The target is a PsbP C-terminal domain-containing protein from Sphingobacteriaceae.

Target sequence: MTTFRFLGLLLFLFFAGKNSIAQTLKTYKDATNHFEISIPANWSVTKSNPRLKFIAIRPQTEEYTSVPENINLNFIEAPDVNLDAAYAMSIESNSALDGFIAVTKKGTAADGRYKWYVNTHKDLQNNLTLQTIVFVYYYKQKAILLTCTALPESFEKYNPVFFKIANSLKLQ

Starting minibinder sequence: RKRLEEMTLPERFRYAMRQAYLFSRLFRRVQKLLEELAENEGSMSPEEKREIFRSIDELFDEAEEEEEEEE

The two are predicted to dock like this:
């Protein structure tokens, strides 16, 4: 088992830094809401949710987590602002929610298409600590929020996947 | 429930963030429905598929009502 553990760790690091996830992604197109997004092919998805434009959840068949890694997409009509204003409003609104703990990290895409922040919050109803990364885009008078959630112990493992999803989002 | 067109911009952002995190209370129930769809899609009628989506919509409506009562 020791040899398998070393080999498994080496392969994991190698795949985590390379294109293996891109080969397993599936693209979903929404002509009604004018976007395309790519998700790992084995994730459960739904479109046209009346509250959220898109939902995807990692299946528990390969690895069980007490909160499955998940994403959702939402559009906000936000005329006459810009990406920086939408980003600030997203952080402010998130900070006002019950269970908020902290924004722990912030960043901007290399091409400037989105800004992102990582926060920790408590789901008070289930008494669970969760980490989220929120990607904020601004396009055609809309703020677009891609919210990605995992348990703290699994967040770093799936954060690269969340960035691949965020980079795949095409707004039309 | 206040309509989106009646909300100020800060209210819209708060609503959107609440909706995004409301999912964290629903994930098991929603995931179960989506897994049922994925496992049985080839044997499901179009109406059976629509019922799954309707059930998901109802879960969000129920959770939103609970959030408003807690305020």
């Amino acid at each position: 088992m020791t040899t398998f553990r070393f080999l498994g760790l080496l392969l994991f690091l190698f795949f985590a830094g390379k294109n293996s996830i891109a080969q397993t992604l599936k693209t979903y197109k929404d002509a009604t809401n004018h976007f395309e997004i790519s998700i790992p092919a084995n994730w459960s998805v739904t479109k046209s949710n009346p509250r959220l434009k898109f939902i995807a959840i990692r299946p528990q068949t390969e690895e069980y987590t007490s909160v499955p890694e998940n994403i959702n997409l939402n559009f906000i009509e936000a005329p006459d602002v810009n990406l920086d204003a939408a980003y600030a409003m997203s952080i402010e609104s998130n900070s006002a929610l019950d269970g908020f703990i902290a924004v722990t990290k912030k960043g901007t895409a290399a091409d400037g298409r989105y800004k992102w922040y990582v926060n920790t919050h408590k789901d008070l109803q289930n008494n669970l600590t969760l980490q989220t990364i929120v990607f904020v885009y601004y396009y055609k008078q809309k703020a677009i929020l891609l919210t990605c959630t995992a348990l703290p112990e699994s967040f770093e493992k799936y954060n690269p996947v969340f960035f691949k999803i965020a980079n795949s989002l095409k707004l039309q | 429930r206040k309509r989106l067109e009646e909300m100020t911009l800060p209210e819209r952002f708060r609503y959107a963030m609440r909706q995004a995190y409301l999912f964290s209370r629903l994930f098991r129930r929603v995931q179960k429905l989506l897994e049922e769809l994925a496992e049985n899609e080839g044997s499901m009628s179009p109406e059976e598929k629509r019922e799954i989506f309707r059930s998901i919509d109802e879960l969000f409506d129920e959770a939103e009502e609970e959030e408003e009562e807690e305020e």

All structures and changes in binding described here are computed predictions, and none has been measured.

The first candidate carries R1E, F13W and F23W, which would seem to lower predicted affinity. Glu1 removes a positive charge near target Arg51, and Trp13 keeps the contacts of Phe13 while reaching target Leu145. However, Phe23 lay against target Ile55, Ile57 and Asn70, whereas Trp23 meets Leu52 and Ile55. The binder shifts, and its Val30 and Gln31 leave target Ile57, suggesting that the larger rings do not fit in place. The starting design remains the parent, on which further mutations are made.

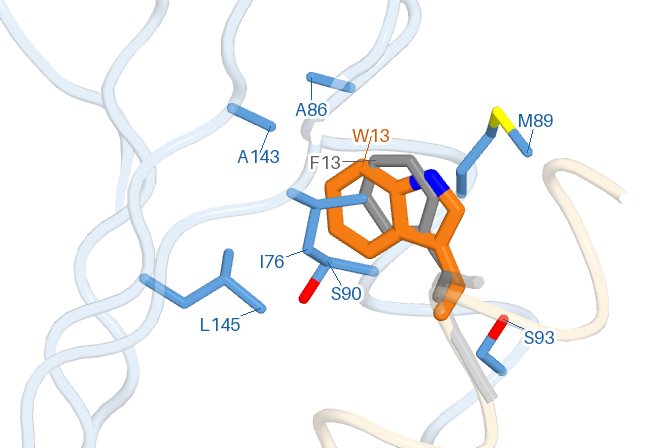
F13W beside target Ile76, Met89 and Leu145, with the old side chain gray, the new one orange and target residues blue. The close-ups each come from a single predicted structure, whose polar contacts are dashed; the discussion ignores those that don't recur across predictions.

With Y21F, F23Y and F60S, the modelled interaction suffers. Lacking a hydroxyl, Phe21 keeps the packing of Tyr21 but gives up its hydrogen bonds to target Asn94 and Asn119. Tyr23 loses target Ile57 and Asn70, as tryptophan did, and the small Ser60 cannot replace a ring that rested on target Arg51, Leu52 and Ile55. Any of these losses could contribute.

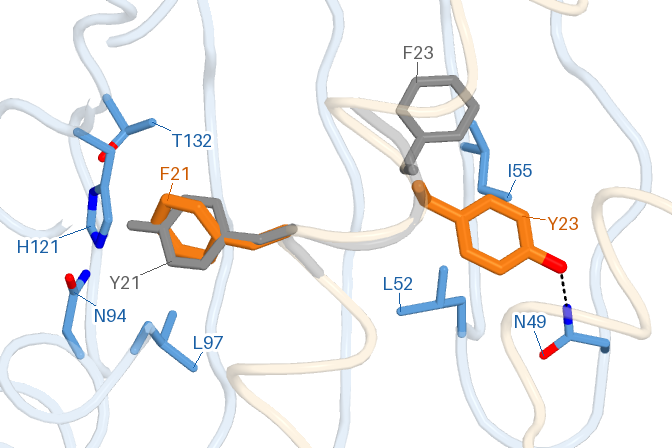
Y21F and F23Y with target Leu52, Ile55, Asn94, Leu97 and His121.

For A20P, L26N and R29P, the predicted interface is likely on a par with the parent's. Pro20 stays against target Thr147 and exchanges a backbone hydrogen bond to Asn72 for packing. Binder positions 26 and 29 make no lasting contact before or after. Proline usually disturbs a helix, so this tolerance is surprising, but without a gain the parent is kept.

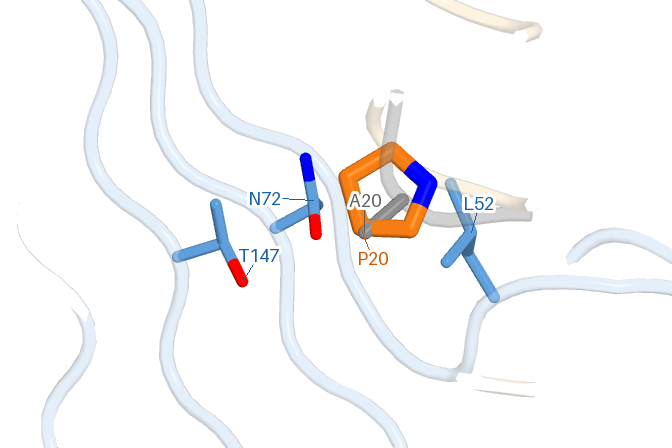
A20P near target Leu52, Asn72 and Thr147.

It would seem that Y21F, S24N and F60H leave computed affinity about where it was. Phe21 again forfeits the tyrosine's hydrogen bonds, and His60 only grazes target Arg51. Asn24, however, settles against target Leu130 and Thr149, at a site where serine made little contact, and may offset those losses. The mutations are not kept, but they suggest that Y21F was not the main liability when it accompanied F23Y and F60S.

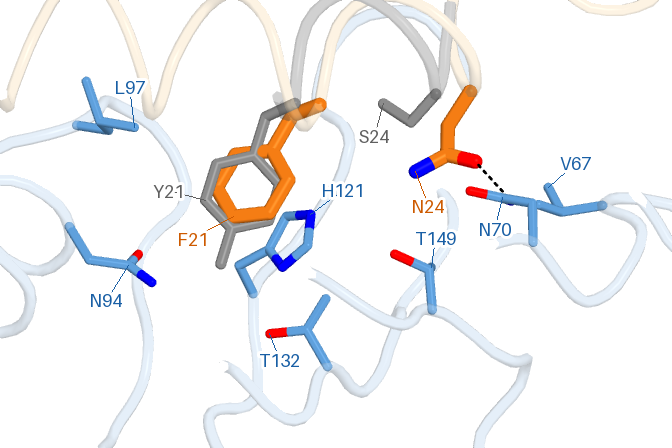
Y21F and S24N with target Asn94, Leu97, His121 and Thr149.

The predicted interaction between the target and the A20P, F23N, V30L, E35D variant weakens. Asn23 hydrogen-bonds to target Gln125, abandoning the Ile55, Ile57 and Asn70 surface that phenylalanine covered, and Pro20 loses target Asn72 and Thr147. Leu30 retains target Ile57, while Asp35 gains a hydrogen bond to target Ser44. Since A20P was tolerated earlier, removing the ring from a largely hydrophobic patch is the likelier cause.

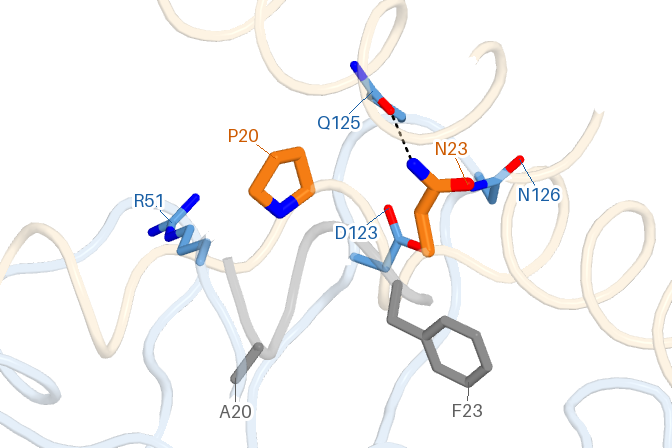
F23N and A20P near target Arg51, Asp123 and Gln125, with the old binder laid onto the new pose.

With L9D, F13L and A20M, the computed interface is likely far worse than the parent's. The variant cannot be placed reliably, so only the old contacts offer clues. Leu9 lay on target Ala78 and Met89, a nonpolar surface ill suited to aspartate. Phe13 filled a pocket lined by target Ile76, Ala86, Met89, Ser90 and Ala143, which leucine may fill poorly, and Met20 may crowd target Thr147.

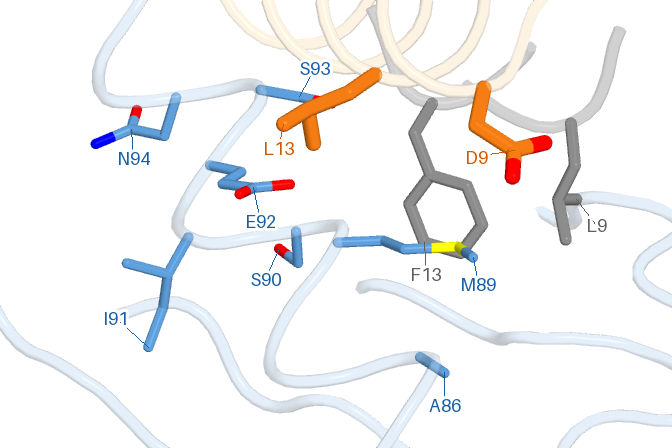
F13L and L9D near target Ala86, Met89 and Ser90, with the variant laid onto the parent's pose.

F13Y, A20G and R28E appear to leave predicted affinity much lower. Again no dependable binding geometry emerges. Tyr13 would push a hydroxyl into the mostly nonpolar pocket, Gly20 may loosen the helix, and Glu28 replaces the arginine that hydrogen-bonded to the backbone of target Ser66. Their effects cannot be separated.

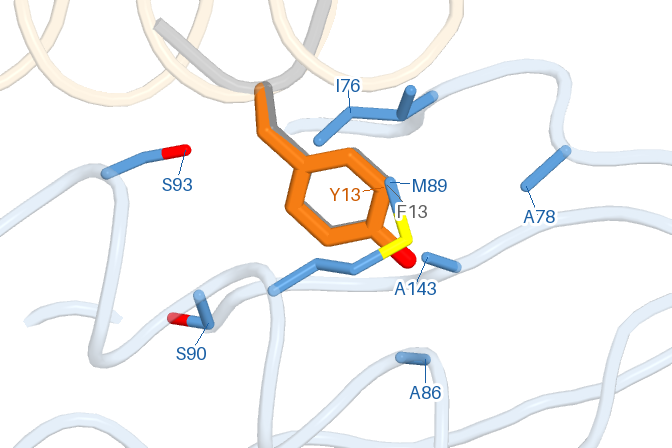
F13Y among target Ile76, Ala86, Met89, Ser90 and Ala143.

When S24M, R28A, Q31E and F53D are combined, the modelled interaction suffers. Met24 reaches target Leu130 and Thr149, but Ala28 and Glu31 lose the hydrogen bonds to the target backbone at Ser66 and Arg58, respectively. The binder moves, and its Phe27 takes over target Ile55 and Ile57 from Phe23. Better filling at position 24 apparently cannot compensate for this rearrangement.

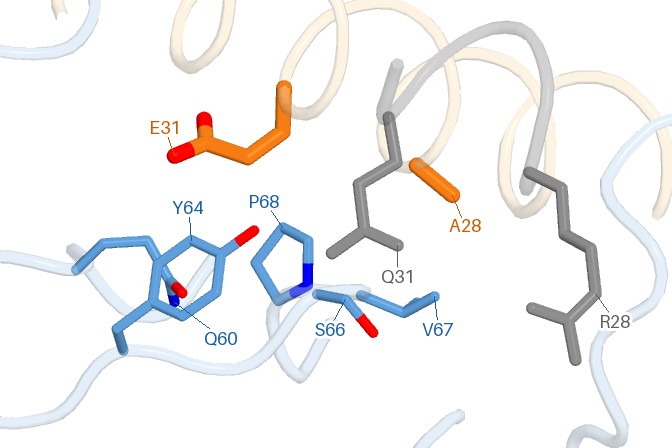
Q31E and R28A near target Ser66, Val67 and Pro68, with the old binder laid onto the new pose.

For M17L, A20L, F23L and D57F, the predicted interface is likely poorer than the parent's. Leu17 extends to target Val134 and Leu145, and Leu20 to target Thr132, but Leu23 holds only target Ile55. Phe57 trades target Pro50 for Phe6. The binder is displaced, and its Tyr21 loses the hydrogen bonds to target Asn94 and Asn119. The added hydrophobic bulk seems to make new contacts at the expense of more useful ones.

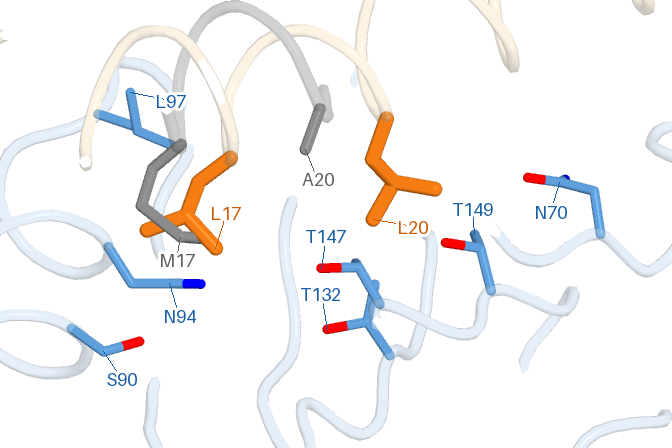
M17L and A20L with target Ser90, Asn94, Thr132 and Thr147.

It would seem that Q19L, Y21R and V30I raise predicted affinity. Like tyrosine, Arg21 lies along target Leu97 and His121 and hydrogen-bonds to Asn94, but it also reaches the backbone of Asn94 and Asp98. A long aliphatic stem ending in hydrogen-bond donors plausibly suits this mixed site. Leu19 adds nonpolar contact with target Leu52 while keeping Arg51, and Ile30 stays on target Ile57. Although Ala20 loses its bond to target Asn72, this candidate becomes the parent.

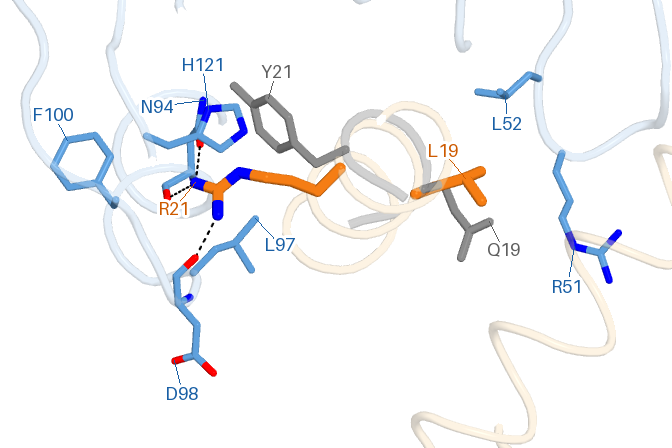
Y21R and Q19L with target Arg51, Leu52, Asn94, Asp98 and His121.

The computed interaction between the target and the M17S, S24L, L34V variant benefits greatly. Leu24 fills space against target Leu130 and Thr149 that serine scarcely reached. Val34 meets target Ser44, Val45, Thr46 and Ile57, where the parent's leucine met only Ser44. Ser17 keeps target Ser93 and exchanges Asn94 for Leu97. Trimming two side chains while enlarging another may let the helix seat more closely, though no single mutation can claim the gain. All three are carried forward.

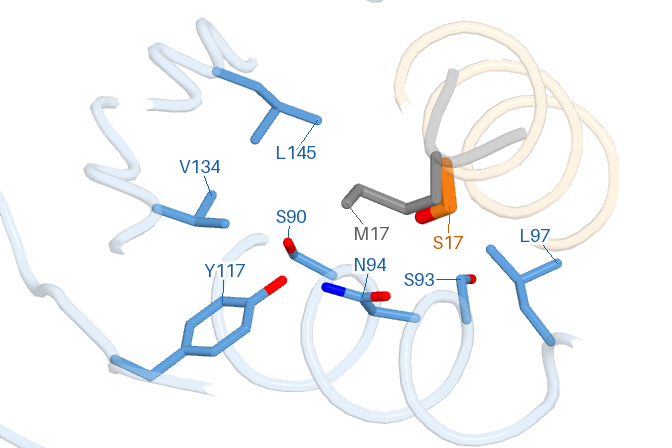
M17S near target Ser93, Asn94 and Leu97.

With R14N, R21Q and I56Q, the predicted interface is likely worse than that of the new parent. Asn14 only brushes target Ser93, where arginine supplied packing and a backbone hydrogen bond. The shorter Gln21 keeps target Leu97 and Asp98 but loses Asn94 and His121. A new hydrogen bond from Gln56 to target Thr46 seems insufficient to replace what the long arginines provided.

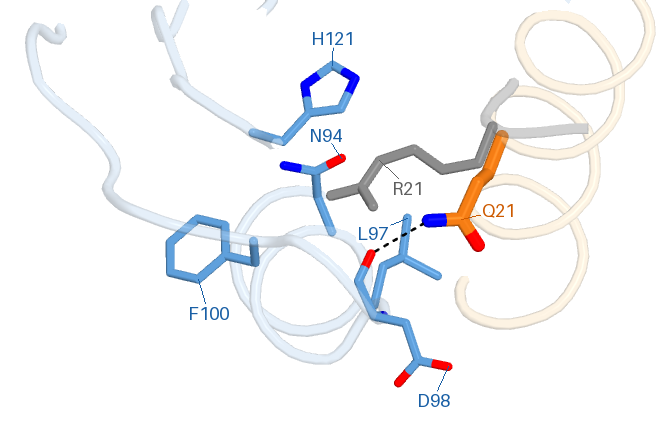
R21Q with target Asn94, Leu97, Asp98 and His121.

L9V, L24F, R28Y and F60Y would seem to reduce modelled affinity. Phe24 and Tyr28 spread onto target Val67 and Leu128, but the hydrogen bond from Arg28 to target Ser66 disappears. Val9 loses target Val81, and Tyr60 lets go of target Arg51 and Leu52. As the binder shifts, Phe23 and Phe27 both leave target Asn70. The new rings at 24 and 28 may be too bulky for the parent's seating.

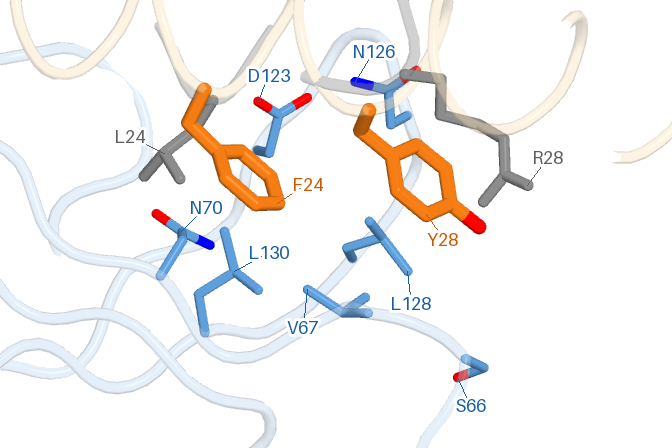
L24F and R28Y with target Ser66, Val67, Leu128 and Leu130.

With R29P, F53K, D57N and D61E, the predicted interaction benefits. Lys53 replaces packing on target Ser48 with a hydrogen bond to the backbone of Lys47. Asn57 gives up a salt bridge to target Arg51 but still hydrogen-bonds to it and rests on Pro50, while Glu61 preserves its own salt bridge. Binder Arg1 no longer sits near that positive charge, and Pro29 makes no steady contact. A better polar match to this stretch of the target may explain the gain, and all four mutations enter the parent.

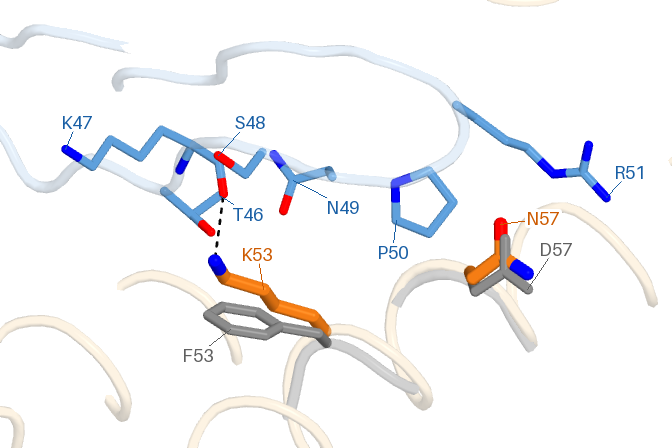
D57N and F53K along target Lys47, Ser48, Pro50 and Arg51.

For F13S, R14H, L24H and R25S, the computed interface is likely much worse than the parent's. No trustworthy complex is predicted. Ser13 would leave the pocket around target Ile76 and Met89 largely empty, and His24 would put a polar ring against target Leu130. The contacts of Arg14 with target Ser93, and of Arg25 with target Gln125 and Asn126, are also at risk. Loss of Phe13 is a strong suspect, given its earlier replacements.

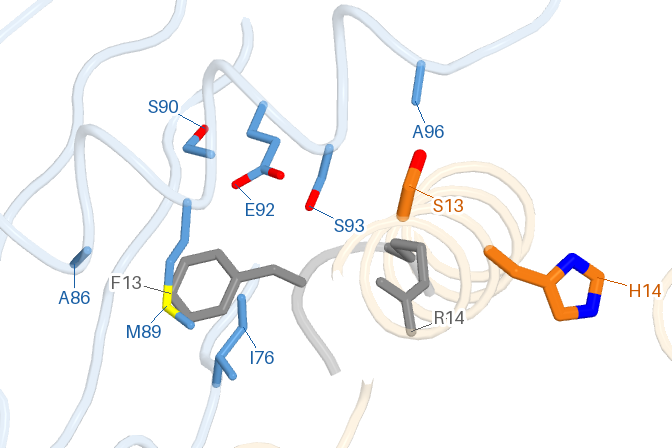
F13S and R14H near target Ile76, Met89 and Ser93, with the variant laid onto the parent's pose.

It appears that L22I, Q31H and E67D leave expected affinity essentially unchanged. Binder positions 22 and 67 stay clear of the target, while His31 keeps target Ile57 and adds Pro68. That gain may be balanced by losses elsewhere, including the hydrogen bonds from Tyr15 to target Arg51 and from Arg28 to target Thr65. The parent stands.

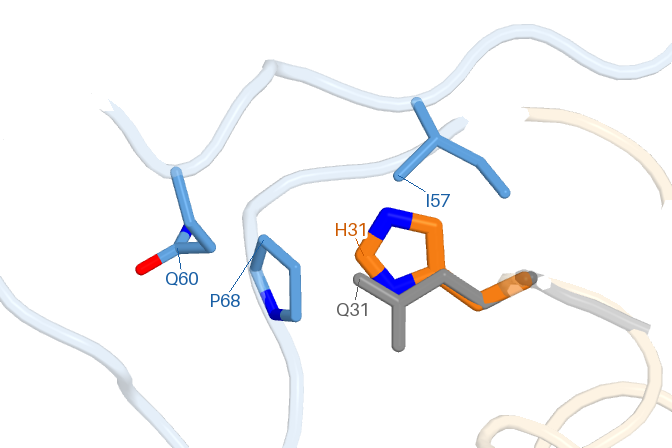
Q31H with target Ile57, Gln60 and Pro68.

The modelled interaction between the target and the E35D, A38S, E69A variant is largely unaffected. Asp35 turns a glancing contact with target Ser44 into a hydrogen bond, Ser38 adds one to the backbone of target Val45, and position 69 remains out of contact. Such bonds at the edge of an interface may merely replace bonds to water. These mutations are not adopted.

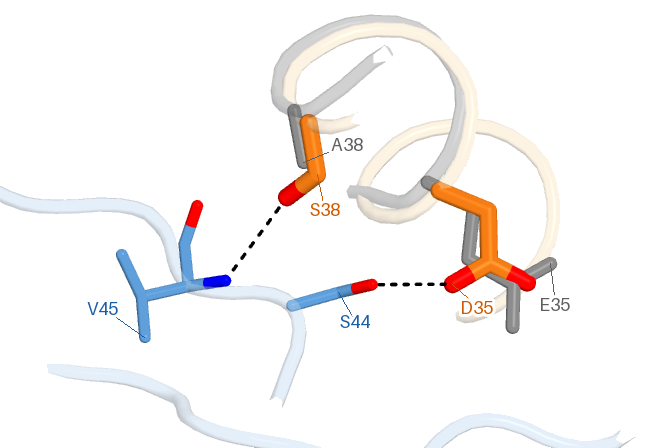
A38S and E35D beside target Ser44 and Val45.

With L19I, F27V and A38S, the predicted interface is likely weaker than the parent's. Ile19 retains target Arg51 and Leu52, but Val27 loses target Val67 while keeping Ile57, Pro68 and Asn70. Farther along the helix, Val34, Leu37 and Ser38 lose target Ile57, Thr46 and Ser44, respectively. Since A38S was tolerated before, the smaller side chain at 27 is the most plausible cause.

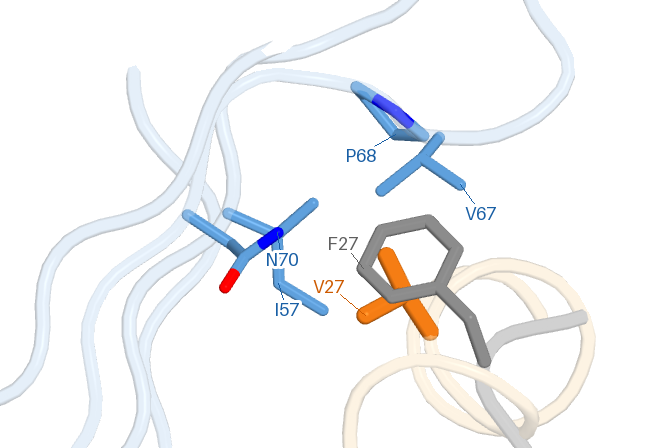
F27V among target Ile57, Val67, Pro68 and Asn70.

The best design is therefore the standing parent, which carries M17S, Q19L, Y21R, S24L, R29P, V30I, L34V, F53K, D57N and D61E. Its complex is modelled with confidence, and it is predicted to bind far better than the starting design.

Final sequence: RKRLEEMTLPERFRYASRLARLFLRLFRPIQKLVEELAENEGSMSPEEKREIKRSINELFEEAEEEEEEEE

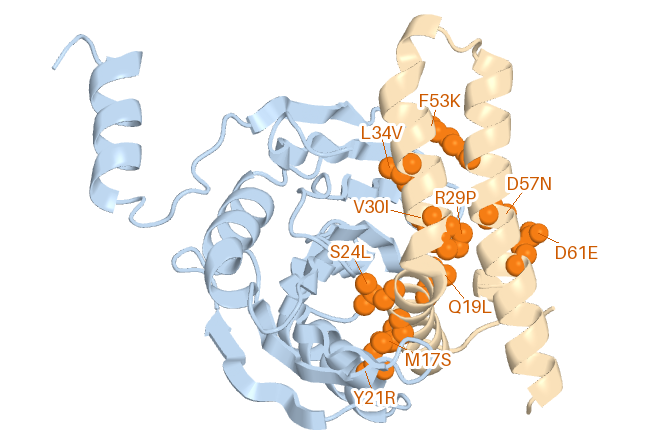
The whole final complex, with the target pale blue, the binder pale orange and side chains that differ from the start as orange spheres.

The predictions favor a binder whose first helix presents a row of well-sized hydrophobic side chains, although each preference is inferred from mutations made in groups. Phe13 occupies the pocket around target Ile76 and Met89, with Leu9 alongside. Phe23 and Phe27 together cover target Ile55, Ile57, Val67, Pro68 and Asn70. Aliphatic residues complete the fit: Leu19 on target Leu52, Leu24 on target Leu130 and Thr149, and Val34 on the target strand from Ser44 to Thr46. Small residues appear sufficient at binder positions 17 and 20.

Around this core, the predictions favor long hydrogen-bond donors, with Arg21 reaching target Asn94 and Asp98, Arg25 reaching target Gln125, and Arg28 reaching the target backbone at Thr65 and Ser66. On the second helix, Lys53 bonds to the backbone of target Lys47, while Asn57, Phe60 and the acidic Glu61 and Glu64 surround target Arg51.

The clearest thing to avoid is replacing binder Phe13 or Phe23, since every candidate that does so is predicted to bind less well, even with another aromatic residue. Shrinking Phe27, removing Arg28, shortening Arg21 and adding bulk that displaces the helix also look unfavorable. Extra hydrogen bonds at the rim seem to offer little, and new contacts appear most useful when the existing core stays seated.